Researcher: A loop phenylalanine of the target, 8-oxo-dGTP diphosphatase, lies against the helix of an 84-residue minibinder.

The target sequence is MKILQIAVGIIRNPQNQIFITQRAADAHMANKWEFPGGKIESGETPEQALVRELQEEVGITPIGATLFDKLEYQFPDRHITLWFWLVESWEGEPWGKEGQPGGWVSLHASDAEKFPPANAPVISRLTGNQ

The starting binder is QRRERRLRRRKVGPTVAFHRDARGRPAATIRMHFDDVETEADDDEVDDAEVLFFKGVELLIFLLREVFGLRVTMVPVVRLRRRR

The two are predicted to dock like this:
């Protein structure tokens, strides 16, 4: 049984925008936007992993983080835990420190088509075509 | 012979089904599909590929729940295919 834990940061500013990064054109699900974050390594707490990943990927240091949600999924050959951290206070300004584009996006439903390409057909089904 | 040790885990993107739950509320089921792949990739390469897969799903989950107000359920769907 393999265990995989992933921590992501929902970096949210006072204008209710989240900071996300765009995958490279040659990656799986290319051009998709995603939360910054990554694997929780051996010896880390989930919060320590969050801090490390945000420093590495977007160049900020969270001043505080609130656990937004923890989702656990059991697959036949692995157990997956997803840690969603809400980060509303930080030092620095977020940017695509690893070279990927980054940007602020609104959480208004009218902007949803700018999210990951896997959601293009999904979003169309949600917004108008039933 | 340890030649072309390409990463062998094929990631199959999630499928999403929209429906209504027992109370008539809008809901979505995300089916997480993984192809079974015999891999010669080391553990770090396999972990990296899976991290990329799940990071893509995490934003989808968030959008469906928090922006569109759907009840979201995830189910694992694994098709095990042995390599010859």
């Amino acid at each position: 049984m393999k265990i995989l834990q992933i921590a992501v940061g929902i970096i949210r500013n006072p204008q209710n925008q989240i900071f996300i990064t765009q995958r490279a054109a040659d990656a799986h699900m290319a051009n998709k936007w995603e939360f910054p974050g990554g694997k929780i390594e051996s010896g880390e707490t989930p919060e320590q992993a969050l801090v490390r990943e945000l420093q590495e990927e977007v160049g900020i240091t969270p001043i505080g983080a609130t656990l937004f949600d923890k989702l656990e999924y059991q697959f036949p050959d692995r157990h997956i835990t997803l840690w969603f951290w809400l980060v509303e206070s930080w030092e620095g300004e977020p940017w695509g420190k690893e070279g990927q584009p980054g940007g602020w996006v609104s959480l208004h439903a009218s902007d949803a088509e700018k999210f990951p390409p896997a959601n293009a057909p999904v979003i169309s089904r949600l917004t108008g075509n039933q | 012979q340890r030649r072309e040790r390409r990463l062998r885990r094929r990631k199959v993107g999630p499928t999403v089904a929209f429906h209504r739950d027992a109370r008539g509320r809008p809901a979505a089921t995300i089916r997480m599909h993984f192809d079974d792949v015999e891999t010669e990739a080391d553990d770090d390469e396999v972990d990296d590929a899976e991290v990329l897969f799940f990071k893509g799903v995490e934003l989808l989950i968030f959008l469906l729940r928090e922006v569109f107000g759907l009840r979201v359920t995830m189910v694992p769907v694994v098709r095990l295919r042995r390599r010859r």

Modeller: That residue is target Phe35. All structures and binding outcomes here are computed, not measured. Each design edits the parent, meaning the best binder so far.

Researcher: Take p.Arg9Leu with p.Leu52Arg. Binder Arg9, on the first strand, sits near target Arg78, while helical Leu52 touches target Arg23 and shares a backbone hydrogen bond with it. True or false: this design binds less tightly than the parent.

Modeller: False; it is predicted to bind far more tightly and becomes the parent. Leu9 has no stable contact, Arg52 keeps the hydrogen bond, and binder Leu7 now meets target Pro76, Asp77 and Arg78. Relieving repulsion near Arg78 may help, though neither edit is isolated.

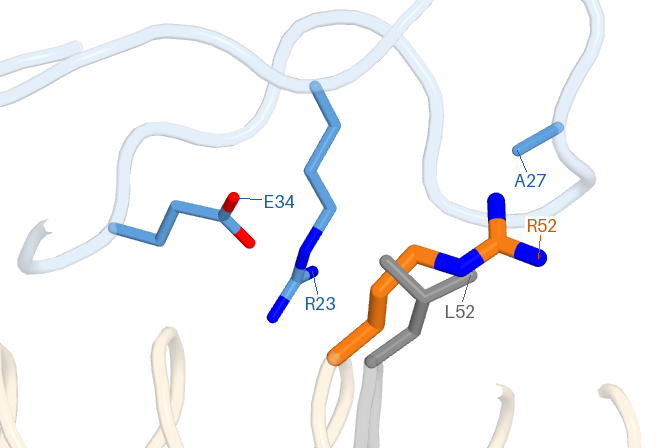
The p.Leu52Arg edit, with the old side chain gray, the new one orange, and target Arg23, Ala27 and Glu34 blue. In every panel, a dashed line is a polar contact in that particular model; the description keeps to bonds found in a majority of the models.

Researcher: Consider p.Val16Ser, p.Phe54Gly, p.Phe62Asp and p.Val67Trp. Strand residue Val16 grazes target Val122. On the helix, Phe54 contacts target Ile6, Tyr73, Phe75, Ile80 and Leu82; Phe62 meets target Ile10, Ile18, Phe35, Phe68 and Leu107; and Val67 touches target Leu107 and Ala109. Is affinity gained or lost?

Modeller: Predicted affinity falls sharply, and the binder cannot be placed reliably. Removing two aromatic rings and putting a charge into a hydrophobic patch are plausible causes.

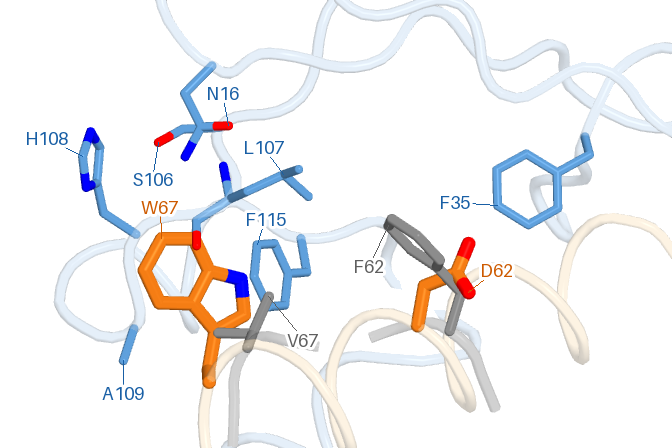
The p.Val67Trp and p.Phe62Asp edits overlaid on the parent's pose, near target Phe35, Leu107 and Ala109.

Researcher: Binder Met74, on the third strand, rests on target Tyr73. Would p.Met74Leu be a step backward?

Modeller: More like standing still in predicted binding, so the parent stays. Leucine also covers Tyr73, apparently an adequate substitute, although binder Phe54 loses target Phe75.

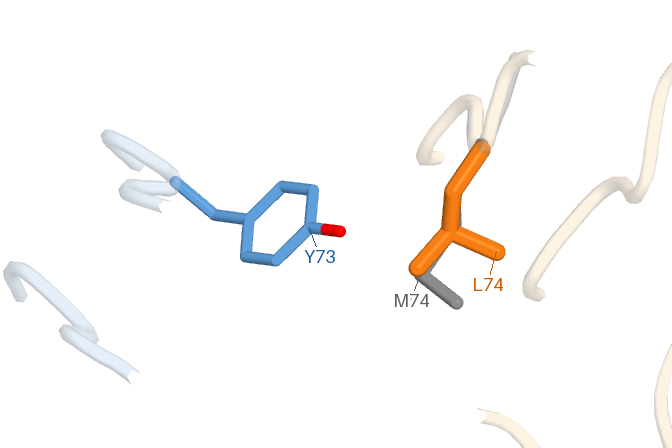
The p.Met74Leu edit beside target Tyr73.

Researcher: Now p.Glu50Ile with p.Phe68Ala, both helical. Binder Glu50 forms a salt bridge with target Arg78, and binder Phe68 contacts target Ala112, Phe115, Ile123, Leu126 and Thr127. True or false: binding weakens.

Modeller: True, it is predicted to weaken. Ile50 lies against target Leu4, Arg78 and Ile80, but Ala68 reaches only Leu126. The lost aromatic packing may be the cost.

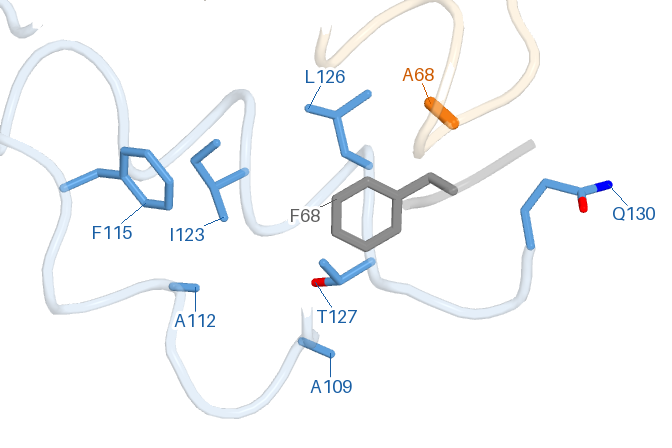
The p.Phe68Ala edit among target Phe115, Ile123 and Leu126.

Researcher: On the helix, Asp44 pairs with target Lys39, and Gly56 skims target Arg23, Trp33 and Glu34. Does p.Asp44Glu with p.Gly56Ser gain or lose affinity?

Modeller: Neither; computed affinity is about the same, and the parent stays. Glu44 loses the salt bridge, while Ser56 hydrogen-bonds to the backbone of Trp33. These changes may cancel, or each may matter little.

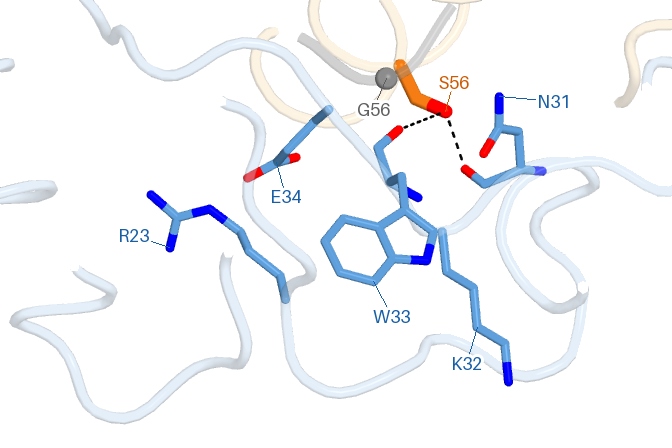
The p.Gly56Ser edit near target Arg23, Trp33 and Glu34.

Researcher: Binder Phe34, on the second strand, leans on target Phe75. Would p.Phe34Gln set the binder back?

Modeller: Yes, predicted binding worsens greatly. Gln34 still touches Phe75, but binder Leu7 loses its hold on target Pro76, Asp77 and Arg78. A polar amide probably cannot replace the ring-to-ring packing that helps seat the strands against this loop.

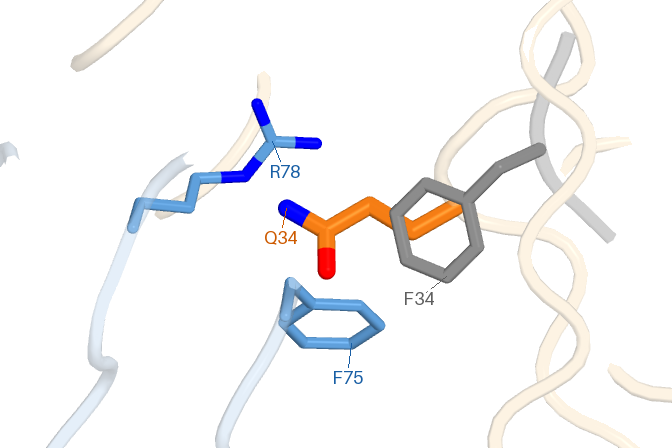
The p.Phe34Gln edit near target Phe75 and Arg78, with the parent overlaid on the new pose.

Researcher: Take p.Lys11Ile, p.Phe54Val, p.Leu59Val and p.Leu70Asp. Strand residue Lys11 touches target His28, and Phe54 occupies its hydrophobic patch. Helical Leu59 contacts target Ile20, Trp33, Glu34 and Phe35, and loop residue Leu70 meets target Leu126. True or false: this design binds less tightly.

Modeller: True, far less tightly in the prediction, and the binder shifts. Ile11 adds a backbone hydrogen bond with His28, but Val54 keeps only target Ile6 and Leu82, Val59 keeps only Glu34 and Phe35, and Asp70 has no lasting partner. The shorter valines probably underfill their sites, though any of the edits could contribute.

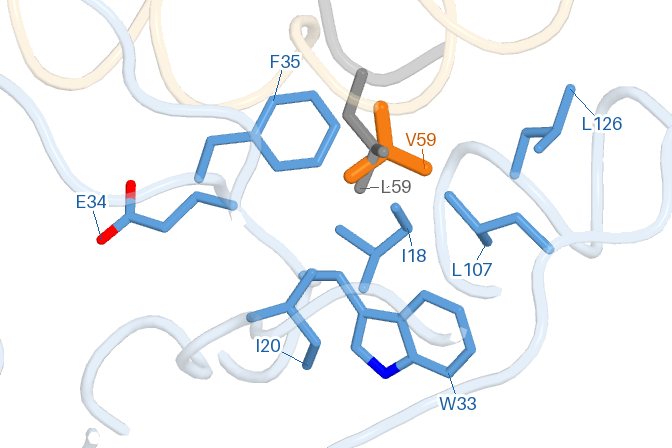
The p.Leu59Val edit beside target Ile20, Trp33, Glu34 and Phe35.

Researcher: Binder Glu58, in mid-helix, hydrogen-bonds to target Tyr73 and touches target Leu82 and Phe84. Explain whether p.Glu58Ala gains or loses affinity.

Modeller: It gains predicted affinity and becomes the parent. Ala58 nestles against target Val8, Phe35 and Phe84. Burying a carboxylate in such nonpolar surroundings probably costs more than its hydrogen bond repays.

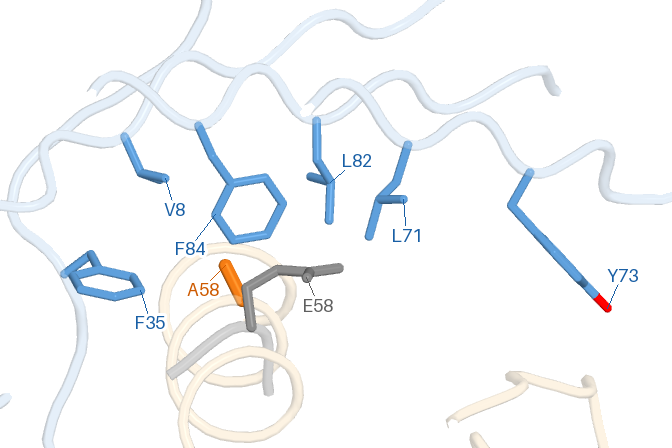
The p.Glu58Ala edit among target Val8, Phe35, Tyr73 and Phe84.

Researcher: Binder Glu50 now bridges to target Lys2 and Arg78, and Met74 still touches target Tyr73. Would p.Glu50Ile with p.Met74Ile be a step backward?

Modeller: Yes, modelled binding worsens. Ile50 trades the salt bridges for packing against target Leu4, Arg78 and Ile80, and Ile74 retains Tyr73. Binder Asp47 also loses its bridge to target Lys39, but the contacts do not single out either edit.

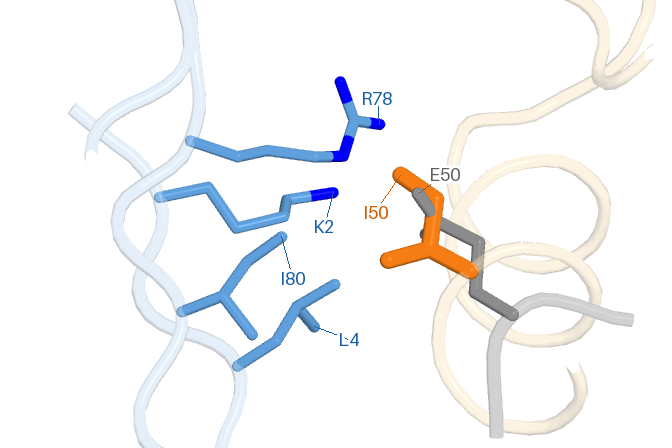
The p.Glu50Ile edit near target Lys2, Leu4, Arg78 and Ile80.

Researcher: Next are p.Ala58Arg and p.Leu59Gly. Both old residues touch target Phe35, with Ala58 also on target Val8 and Leu59 on target Ile20. True or false: binding is looser than the parent's.

Modeller: True; it is predicted to be much looser, with no trustworthy bound arrangement. Arginine likely brings bulk and charge into a tight nonpolar spot, while glycine removes packing and may destabilize the helix.

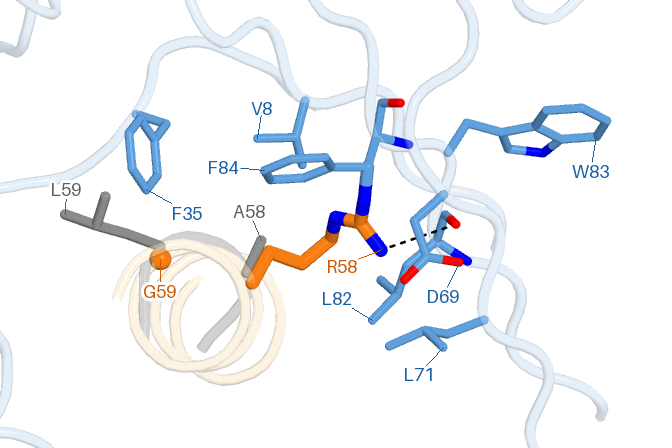
The p.Ala58Arg and p.Leu59Gly edits with target Val8, Phe35, Leu82 and Phe84.

Researcher: Does p.Glu50Ile alone, replacing the partner of target Lys2 and Arg78, gain or lose affinity?

Modeller: Neither; predicted affinity holds, and the parent stays. Ile50 contacts target Leu4, Phe75, Arg78 and Ile80, so packing seems to compensate for the lost charge pairs. The earlier losses involving Ile50 therefore point toward p.Phe68Ala and p.Met74Ile, or toward those combinations.

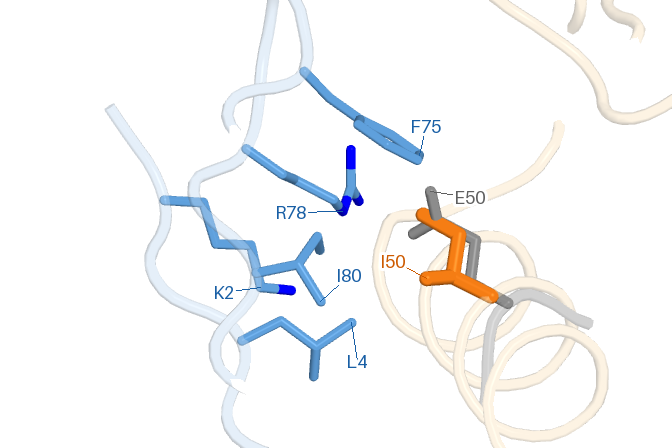
The p.Glu50Ile edit with target Leu4, Phe75, Arg78 and Ile80.

Researcher: Helical Lys55 forms salt bridges with target Glu34 and Glu57 and hydrogen-bonds to the backbone of target Gly37. Binder Leu64 just brushes target Leu126. Would p.Lys55Gln with p.Leu64Trp be a setback?

Modeller: Yes, a large one for predicted binding, and the binder moves. Gln55 hydrogen-bonds to the target backbone at Phe35 and Gly37, while Trp64 finds no consistent contact. A neutral amide leaves the glutamates without their positive partner, a likely cause, though tryptophan's bulk may contribute.

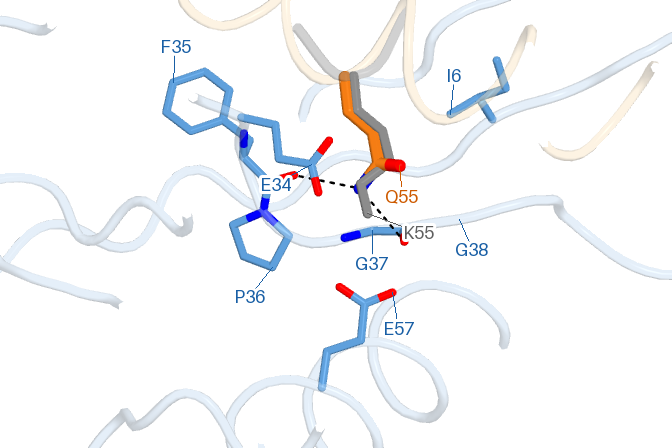
The p.Lys55Gln edit among target Glu34, Phe35, Gly37 and Glu57.

Researcher: With p.Met74Thr, the methionine against target Tyr73 becomes small and polar. True or false: the design binds less tightly.

Modeller: False; computed binding is roughly equal, and the parent stays. Thr74 touches Tyr73 and hydrogen-bonds to it, perhaps offsetting losses such as binder Met32's contact with target Phe75.

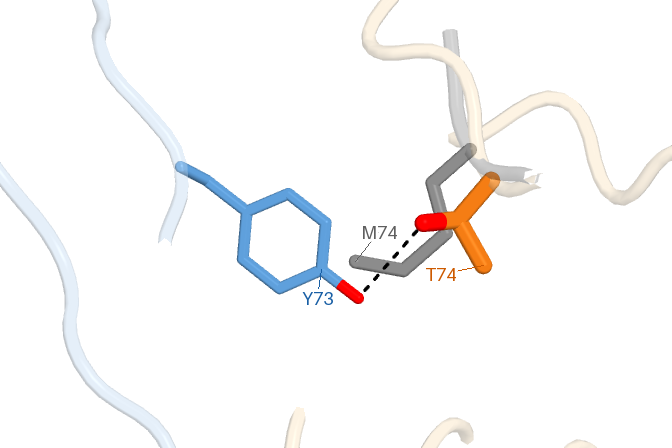
The p.Met74Thr edit beside target Tyr73.

Researcher: Binder Lys11 rests on target His28, while Asp36, on the second strand, has no regular partner. Explain whether p.Lys11Pro with p.Asp36Leu gains or loses affinity.

Modeller: It gains affinity in the prediction, and both edits carry forward. Pro11 only grazes target Met29, and Leu36 makes no stable contact, so the contacts do not explain the gain.

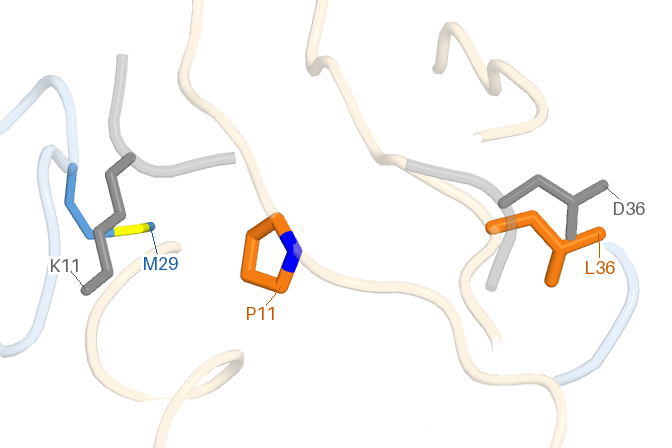
The p.Lys11Pro and p.Asp36Leu edits with target Met29, the earlier binder overlaid on the new pose.

Researcher: In this parent, Glu50 touches target Leu4 and pairs with target Arg78. Would p.Glu50Gln be a step backward?

Modeller: No, predicted binding stands about still, and the edit is not kept. Gln50 touches both residues and hydrogen-bonds to Arg78, again suggesting that the negative charge is dispensable.

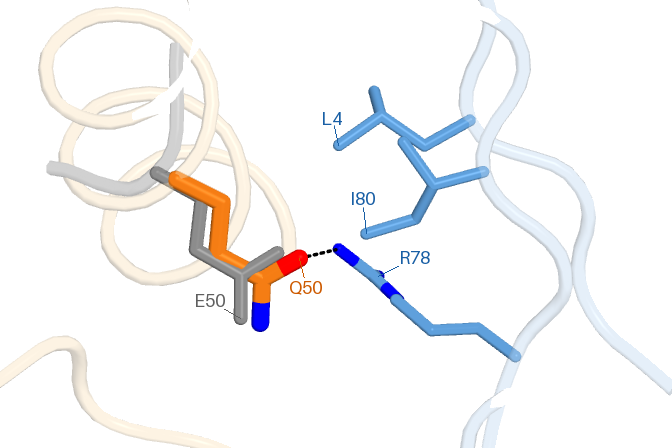
The p.Glu50Gln edit near target Leu4, Arg78 and Ile80.

Researcher: Consider p.Ala58Ile with p.Val67Ile. Ala58 faces target Val8, Phe35 and Phe84, and Val67 faces target Leu107 and Ala109. True or false: binding weakens.

Modeller: True, it is expected to weaken greatly. Both isoleucines keep those partners and Ile58 adds target Leu82, but binder Val51 and Lys55 lose target Gly38 and Pro36, respectively. Bulk at position 58 may wedge the helix out of its best fit, although that edit is not isolated.

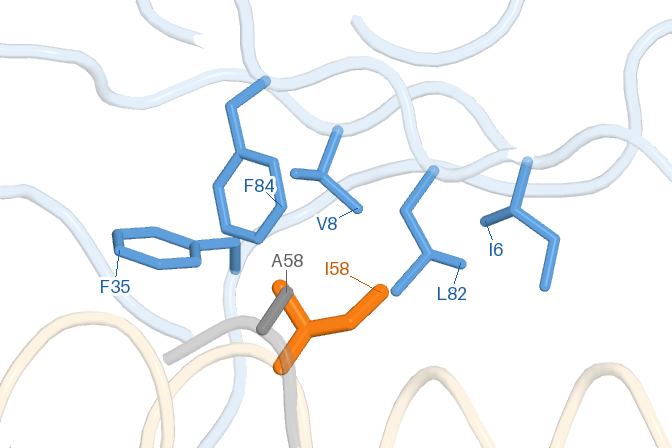
The p.Ala58Ile edit among target Val8, Phe35, Leu82 and Phe84.

Researcher: Take p.Glu50Ile, p.Leu63Trp, p.Phe68Arg and p.Met74Thr. Glu50 pairs with target Arg78, and helical Leu63 touches target Phe115. Binder Phe68 contacts target Ala109, Phe115, Ile123 and Leu126, while Met74 now only skims target Tyr73. Is affinity gained or lost?

Modeller: Predicted affinity is gained, and all four edits are kept. Trp63 spreads across target Val105, Leu107, Phe115 and Pro116, while Arg68 touches only target Ala112. Ile50 meets target Leu4, Arg78 and Ile80, and Thr74 hydrogen-bonds to Tyr73. Those two edits are each neutral in an earlier parent, so the broad indole is a plausible contributor, perhaps making up for the ring lost at 68, but no design tests it alone.

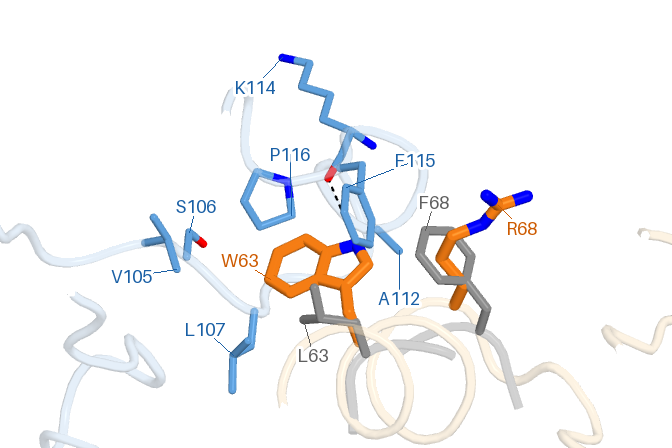
The p.Leu63Trp and p.Phe68Arg edits near target Val105, Leu107, Ala112, Phe115 and Pro116.

Researcher: Which design is best overall?

Modeller: That one, with a confidently modelled interface and predicted binding far better than the start's. It carries p.Arg9Leu, p.Lys11Pro, p.Asp36Leu, p.Glu50Ile, p.Leu52Arg, p.Glu58Ala, p.Leu63Trp, p.Phe68Arg and p.Met74Thr.

Its sequence is QRRERRLRLRPVGPTVAFHRDARGRPAATIRMHFDLVETEADDDEVDDAIVRFFKGVALLIFWLREVRGLRVTTVPVVRLRRRR

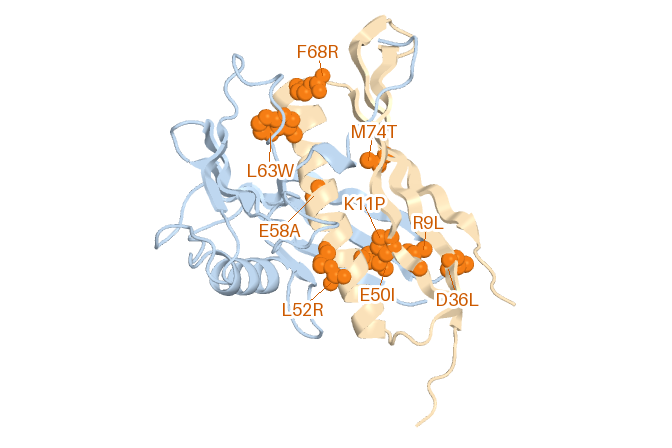
The final complex, with the target pale blue, the binder pale orange, and side chains that differ from the start as orange spheres.

Researcher: What does this target want from a binder?

Modeller: The predictions favor a helix with large hydrophobic side chains at binder positions 54, 59 and 62, a small alanine at 58 facing target Phe35, and a lysine at 55 for target Glu34 and Glu57. They also favor binder Phe34 against target Phe75, and probably tryptophan at 63 and an uncharged residue at 9. Of these, only Ala58 and Phe34 rest on single edits; the others are inferred from combinations.

Binder position 50 accepts glutamate, glutamine or isoleucine, and 74 accepts methionine, leucine or threonine, with isoleucine doubtful. Position 68 appears to depend on what changes alongside it. The predictions argue against charge or bulk at 58, a polar replacement for the ring at 34, neutralizing 55, and shrinking the helix's large hydrophobic anchors.